Scientist: This site on the DUF4375 domain-containing protein from Lentzea mixes exposed aromatic rings with acidic and basic side chains. A binder has to cover the rings while giving the nearby charges suitable partners. Our candidate is a 65-residue minibinder with two helices.

The target sequence is: MSPDLRDRLLRLNLDHADGTIDPEQVVWLACDLLIAGLDSPALQELAGESPARLTKREAGALVNQVLVELGVTLMTEEEADWYLGRETARKILAGAPRTEWKNATWRITTRVNDEYDGVYAAFNTYEYDPEPFRGYVREYLRLAEERLTRW

The starting binder is: MLTREEFKKLRKPIEELILDVLDEIFKALRPYLETKKGRKAFRRFAKAVVKEARRAMNEIEDANR

Here is the predicted structure of the unmutated complex.
């Protein structure tokens, strides 16, 4: 399986666990996967759906079947939260503009569990104390990496 | 009245508005968040707000099919 195809399946798995599937896009993705040589009964059914009429609920059910039939381990909702928080943390540490740090902190905060209490300190530092802020983001990133050993 | 496509374009602005509202609530409650218990309670509240808003927006989007 190509790295591009693996990445698209990972993103599908993530979006399914997060409840953010776009029905039209997954119908097109199903077509691309069939063309690439992947095959399953649910994949054929999904590719044949009307992008305009398929609901998110129906798409979610079909995507679940596709992932199972292709032997993809389903990501849990908790793992998806850590994964998306990790993406946000990585963007901050890679140099995301400081104008984005407030909303990024909220995106992390609304996805963490009780193991990370650094959010209050992060909100007190993001505007004027960039190195302490990055420190709290690095702490969160370390926790996310510990939780995401298989992702 | 909103089509599915029109609503899809509004999701990002709505989600960002929700985060702005949470930020204002945080600022108003800042003195009460000095304890770990207060921070935990607020974080759980913020997470619930975002998740329920997402569910509601998904249902609205599906209702317009």
């Amino acid at each position: 399986m190509s790295p591009d195809l693996r990445d698209r399946l990972l993103r599908l798995n993530l979006d399914h666990a997060d409840g953010t599937i776009d029905p039209e896009q997954v119908v097109w993705l199903a077509c691309d996967l069939l063309i690439a040589g992947l095959d399953s009964p649910a994949l054929q059914e999904l590719a044949g759906e009307s992008p305009a009429r398929l609901t998110k609920r129906e798409a979610g059910a079909l995507v679940n079947q596709v992932l199972v039939e292709l032997g993809v381990t389903l990501m849990t909702e908790e793992e998806a939260d850590w994964y998306l928080g990790r993406e946000t943390a990585r963007k901050i540490l890679a140099g995301a503009p400081r104008t984005e740090w407030k909303n990024a902190t909220w995106r992390i905060t609304t996805r963490v569990n009780d193991e990370y209490d650094g959010v209050y300190a992060a909100f007190n530092t993001y505007e004027y104390d960039p190195e302490p802020f990055r420190g709290y983001v690095r702490e969160y990133l370390r926790l996310a990496e510990e939780r995401l050993t298989r992702w | 009245m909103l089509t599915r496509e029109e609503f899809k374009k509004l999701r990002k602005p709505i989600e960002e508005l929700i985060l702005d509202v949470l930020d204002e609530i945080f600022k108003a409650l800042r003195p009460y968040l000095e304890t770990k218990k207060g921070r935990k309670a607020f974080r759980r509240f913020a997470k619930a707000v975002v998740k329920e808003a997402r569910r509601a927006m998904n249902e609205i989007e599906d209702a317009n099919r």

Colleague: The structures and binding effects here all come from computational prediction, with no laboratory measurement behind them. The binder's first helix lies across target Trp106, Tyr120 and Phe123. Its second offers basic side chains to target Asp81, Asp114 and Asp117, and its tail reaches the target loop running from Pro51 to Thr55. Each trial is compared with the best design so far, the reference.

Scientist: What happens with R4K and L22V in the first helix, plus A46G in the second?

Colleague: They are predicted to weaken binding greatly. Binder Lys4 trades hydrogen bonds to the target loop's backbone for a salt bridge with target Glu24. Val22 still meets target Trp106, but binder Asp23 and Phe26 lose interactions with that ring. Smaller side chains and a flexible glycine may undermine this patch, though no swap is isolated.

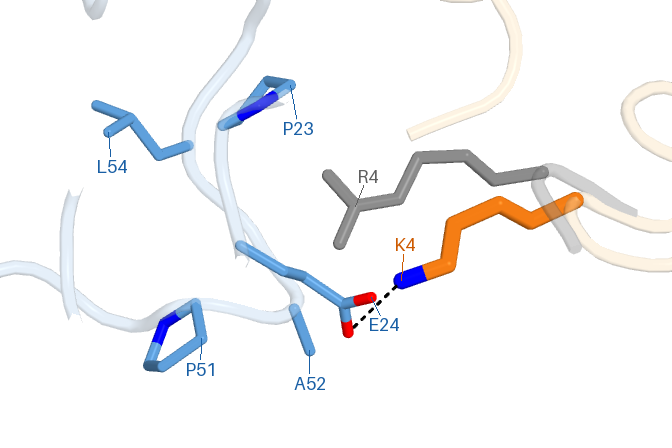
R4K is shown near target Glu24, Pro51, Ala52 and Leu54, with the old side chain gray, the new one orange and target residues blue. Throughout, dashed lines are the polar contacts of just the one model drawn; the discussion ignores those that don't recur across predictions.

Scientist: How about R11K, with E61L and D62R at the end of the second helix?

Colleague: The predicted effect is strongly negative, and no reliable bound arrangement emerges. In the reference, binder Glu61 pairs with target Lys56, while Asp62 hydrogen-bonds to the backbone of target Lys56 and Arg57. Replacing both acids and adding a positive charge probably suits this basic patch poorly.

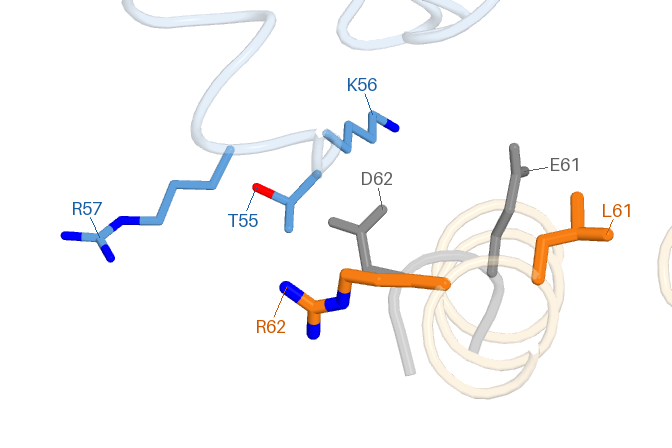
D62R and E61L appear beside target Thr55, Lys56 and Arg57.

Scientist: And V50N alone, midway along the second helix?

Colleague: Predicted binding is essentially unchanged. Asparagine rests against target Thr110 as valine does, suggesting that this contact tolerates a small polar side chain. The starting design remains the reference.

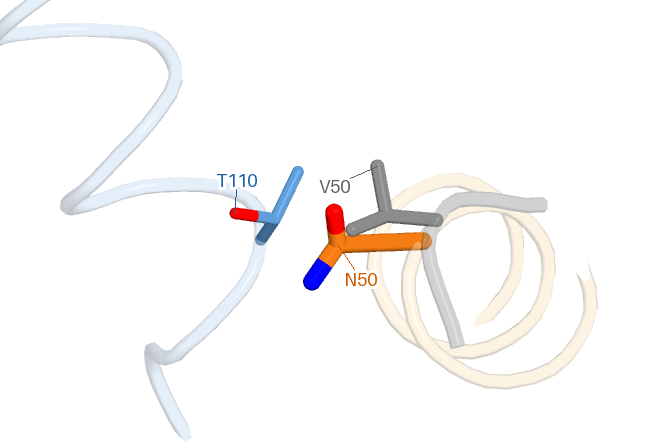
V50N is shown next to target Thr110.

Scientist: What does R43L do, earlier in that helix?

Colleague: The modelled interaction stays about the same, so the swap is not kept. Leucine gives up the salt bridge to target Asp117, but retains contact with Val112, adds Thr109 and makes a backbone hydrogen bond to Tyr120. Those gains may offset the lost charge pair.

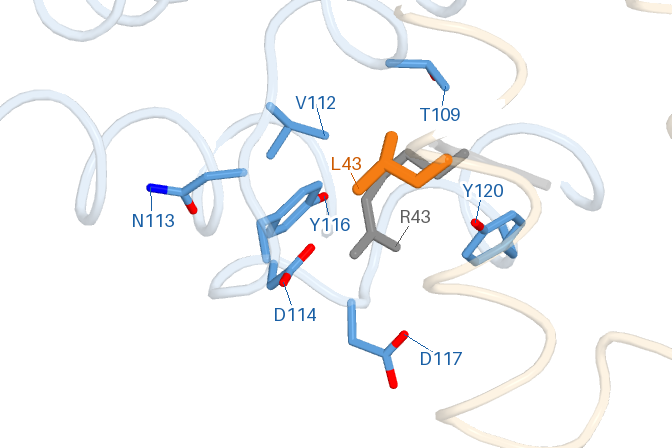
R43L is shown among target Thr109, Val112, Asp117 and Tyr120.

Scientist: Suppose we combine R4Y with R30G and L33V in the loop between the helices?

Colleague: That is predicted to improve binding, and all three swaps enter the reference. Yet none of the new residues holds a steady target contact. Binder Lys27 gains a salt bridge to target Glu127, and binder Arg65 takes over hydrogen bonds to the backbone of target Pro51 and Ala52 from Arg4. Binder Lys40, meanwhile, loses target Asp114. The benefit may be indirect, and no single swap can be credited.

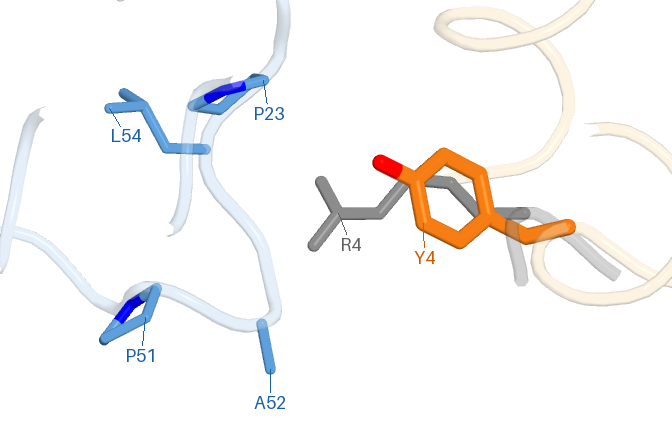
R4Y appears with target Pro23, Pro51, Ala52 and Leu54.

Scientist: From there, what about K40A, early in the second helix?

Colleague: The predicted effect is neutral, and the reference stands. Binder Lys40 has no stable partner to lose here, and alanine only grazes target Tyr120. Binder Arg43 picks up target Val112 and Asp114, without evident benefit.

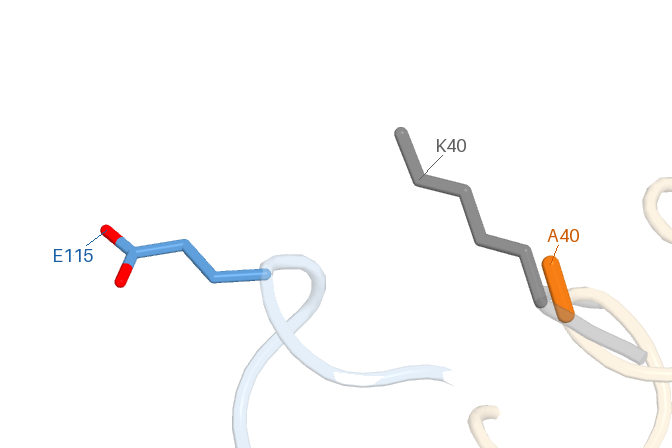
K40A is shown with target Glu115.

Scientist: How do K8P and D23W in the first helix fare with E34I in the loop?

Colleague: The modelled interaction gets much weaker. Binder Trp23 lies against the aromatic patch but lacks aspartate's hydrogen bonds to target Trp106 and Tyr126. Pro8 loses the salt bridge to target Asp22 and may distort the helix. Ile34 reaches target Tyr120, but the added nonpolar contact apparently cannot compensate.

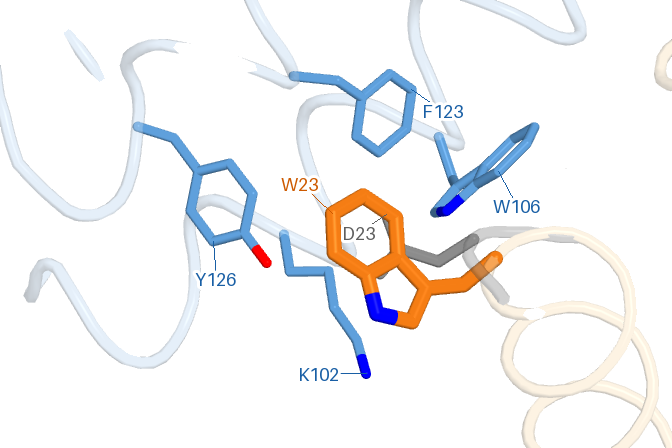
D23W is shown against target Lys102, Trp106, Phe123 and Tyr126.

Scientist: What about D23V, together with R39H and E61Y in the second helix?

Colleague: This trial is predicted to impair binding severely. Binder Val23 cannot make aspartate's hydrogen bonds and scarcely reaches the target. His39 and Tyr61 still touch the surface, but their salt bridges to target Asp117 and Lys56 are gone. These polar losses plausibly outweigh new contacts made by binder Tyr4.

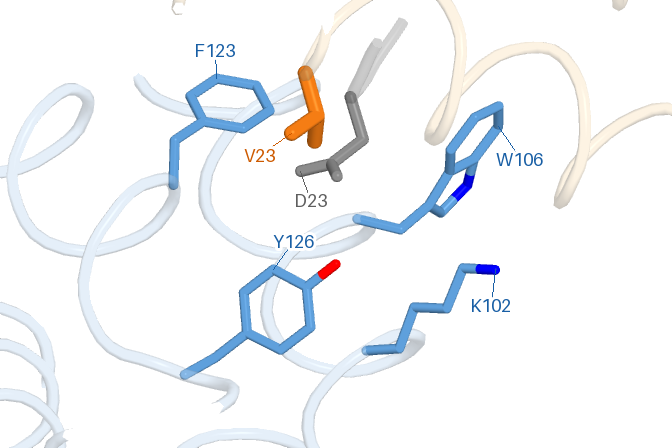
D23V appears near target Lys102, Trp106, Phe123 and Tyr126.

Scientist: And R43D and E61D, with R65A at the binder's tip?

Colleague: They are predicted to weaken binding sharply, leaving no dependable pose to inspect. Binder Asp43 would put a negative charge near target Asp117, which could be harsher than the neutral leucine tolerated earlier. Ala65 also lacks the side chain that hydrogen-bonds to the target loop. Both explanations are inferences from the reference.

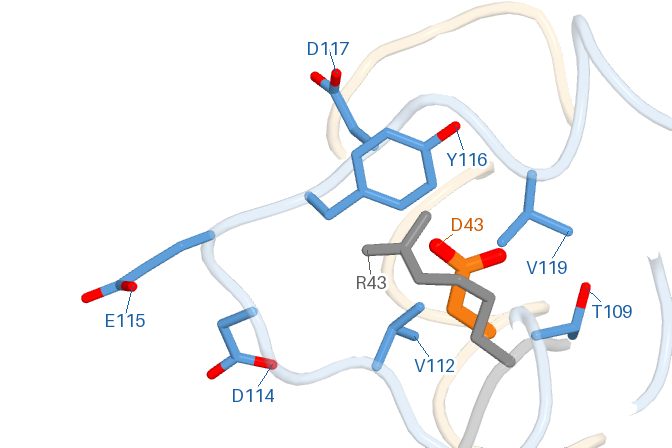
R43D is shown near target Thr109, Asp114 and Asp117.

Scientist: What comes of D20T and L22M in the first helix, with K47Y in the second?

Colleague: Here the predicted effect is large and negative. Binder Thr20 and Tyr47 replace salt bridges to target Lys102 and Asp81, respectively, with hydrogen bonds, while Met22 stays against target Trp106. Binder Leu19 also slips off target Arg107. Lost charge pairing or altered fit could be responsible.

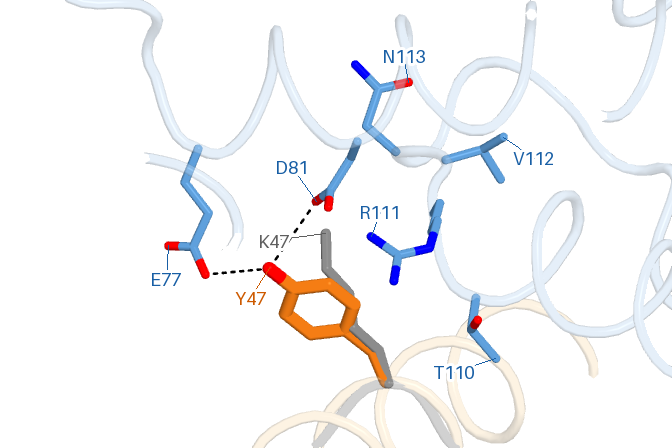
K47Y appears with target Glu77, Asp81 and Thr110.

Scientist: How does the combination K8L, L19V and R43M do?

Colleague: It makes the modelled interaction far weaker. Binder Leu8 cannot pair with target Asp22, and the shorter Val19, in the first helix, keeps target Trp106 but loses Asn103 and Arg107. Met43 exchanges its salt bridge for nonpolar contacts. Since leucine there is tolerated in the starting design, positions 8 and 19 seem likelier causes, along with the lost pairing of binder Lys47 and target Asp81.

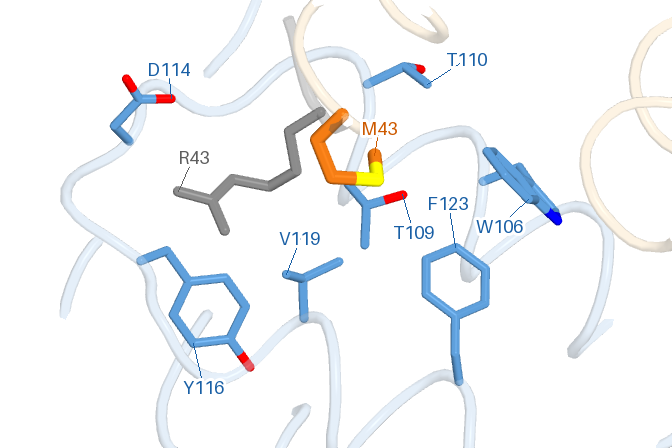
R43M is shown among target Thr109, Val119 and Phe123.

Scientist: What about E16Q and K36N, one in each helix, plus R65D?

Colleague: Together they are predicted to impair binding greatly, and the binder cannot be placed with confidence. Binder Glu16 and Lys36 only brush the target in the reference, whereas Arg65 hydrogen-bonds to the backbone of target Pro51, Ala52 and Leu54. Aspartate cannot donate hydrogen bonds to backbone carbonyls, making R65D the leading suspect.

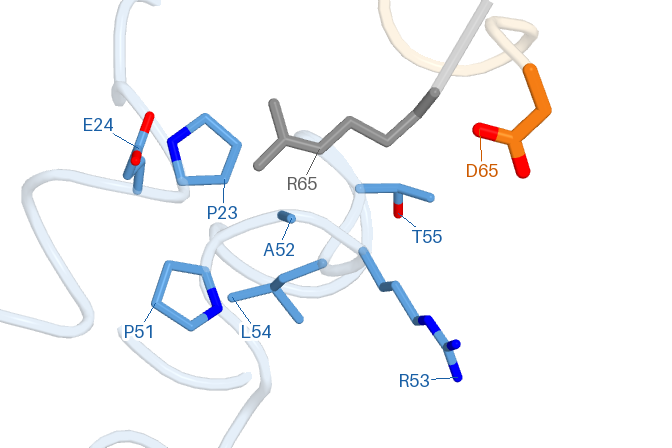
R65D appears beside target Glu24 and the loop from Pro51 to Thr55.

Scientist: And F26V by itself, late in the first helix?

Colleague: That swap is predicted to weaken binding. Binder Phe26 nestles among target Trp106, Tyr120 and Phe123, while valine hardly reaches Trp106. Binder Val33 and Glu34 gain contact with Tyr120, but apparently cannot replace a large ring spanning the patch.

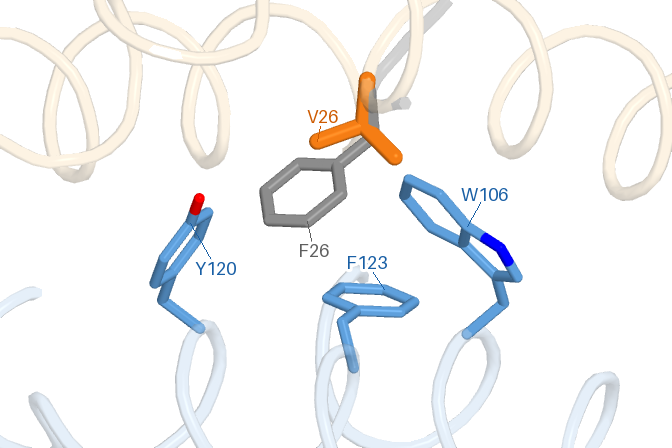
F26V is shown facing target Trp106, Tyr120 and Phe123.

Scientist: What is the outcome of E16T, R39Y and R65S?

Colleague: The predicted effect is negative. Binder Tyr39 stays against target Tyr120 but loses the salt bridge to Asp117. Ser65 gives up the hydrogen bonds to the target loop, and Thr16 remains peripheral. Losing either arginine could explain the result.

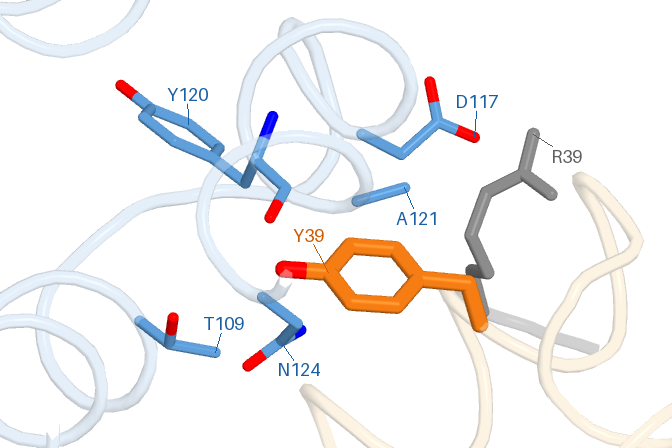
R39Y appears near target Asp117, Tyr120 and Asn124.

Scientist: What does L19F do in the first helix?

Colleague: It is predicted to strengthen binding and joins the reference. Phenylalanine touches the same target residues as leucine, Asn103, Trp106 and Arg107, but its broad, flat ring probably covers them more fully. Binder Glu15 also gains a salt bridge with target Arg107, although binder Lys51 loses one with target Asp81.

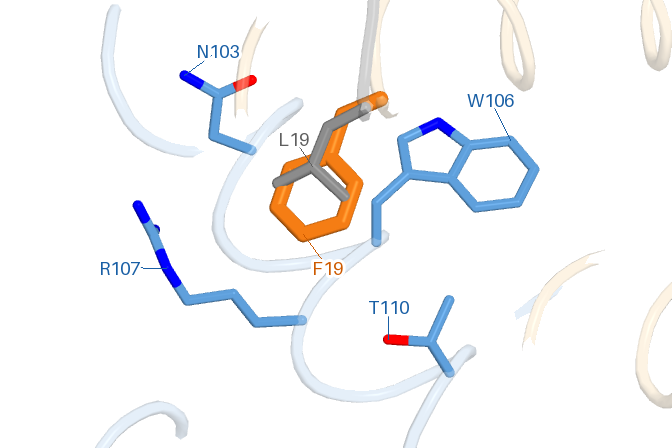
L19F is shown against target Asn103, Trp106, Arg107 and Thr110.

Scientist: And R54K in the second helix?

Colleague: The modelled interaction holds steady, and arginine stays. Lysine preserves both the salt bridge to target Asp18 and the proximity to positively charged target Arg111, so the electrostatic balance is probably similar.

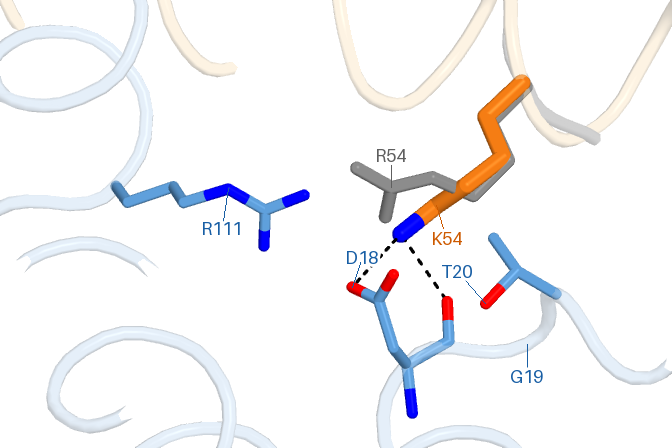
R54K appears with target Asp18, Gly19, Thr20 and Arg111.

Scientist: What about D20S in the first helix?

Colleague: No appreciable change in binding is predicted, so aspartate stays. Serine replaces the salt bridge to target Lys102 with a hydrogen bond, just as threonine does. That suggests the earlier setback involving D20T owes more to L22M or K47Y, though threonine's branched shape could matter too.

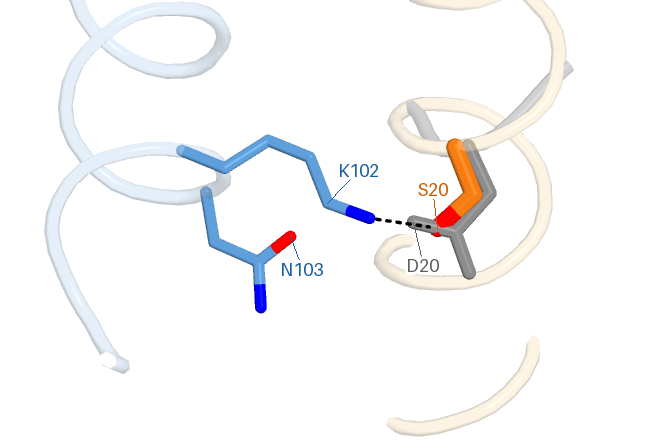
D20S is shown beside target Lys102 and Asn103.

Scientist: Which design comes out best overall?

Colleague: The one carrying R4Y, L19F, R30G and L33V. Its modelled interaction is much stronger than the starting design's, and its interface is predicted with confidence.

Its sequence is: MLTYEEFKKLRKPIEELIFDVLDEIFKALGPYVETKKGRKAFRRFAKAVVKEARRAMNEIEDANR

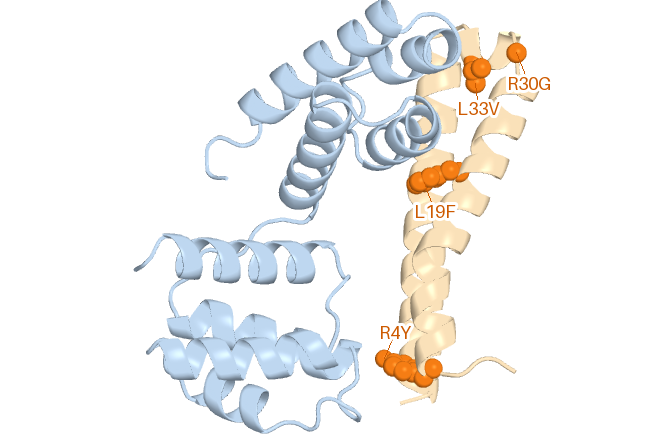
The whole final complex shows the target in pale blue and the binder in pale orange, with side chains that differ from the start as orange spheres.

Scientist: So what does this target want from a binder?

Colleague: The predictions favor large aromatic side chains at binder positions 19 and 26, around target Trp106. Single swaps support phenylalanine at both.

With less certainty, because the evidence comes from combined swaps, they favor precise polar partners around that core. Binder Asp23 accepts hydrogen bonds from target Trp106 and Tyr126, and binder Arg65 donates them to the target loop's backbone. Basic residues at binder positions 8, 39 and 47 meet target Asp22, Asp117 and Asp81, while acids at 61 and 62 suit the region around target Lys56.

Individually, the binder tolerates Ser20, Ala40, Leu43, Asn50 and Lys54, so not every salt bridge appears essential. The predictions argue against shrinking the aromatic anchors, trading Asp23's hydrogen bonds for nonpolar contact, shortening Arg65, or placing like charges opposite the target's charged patches.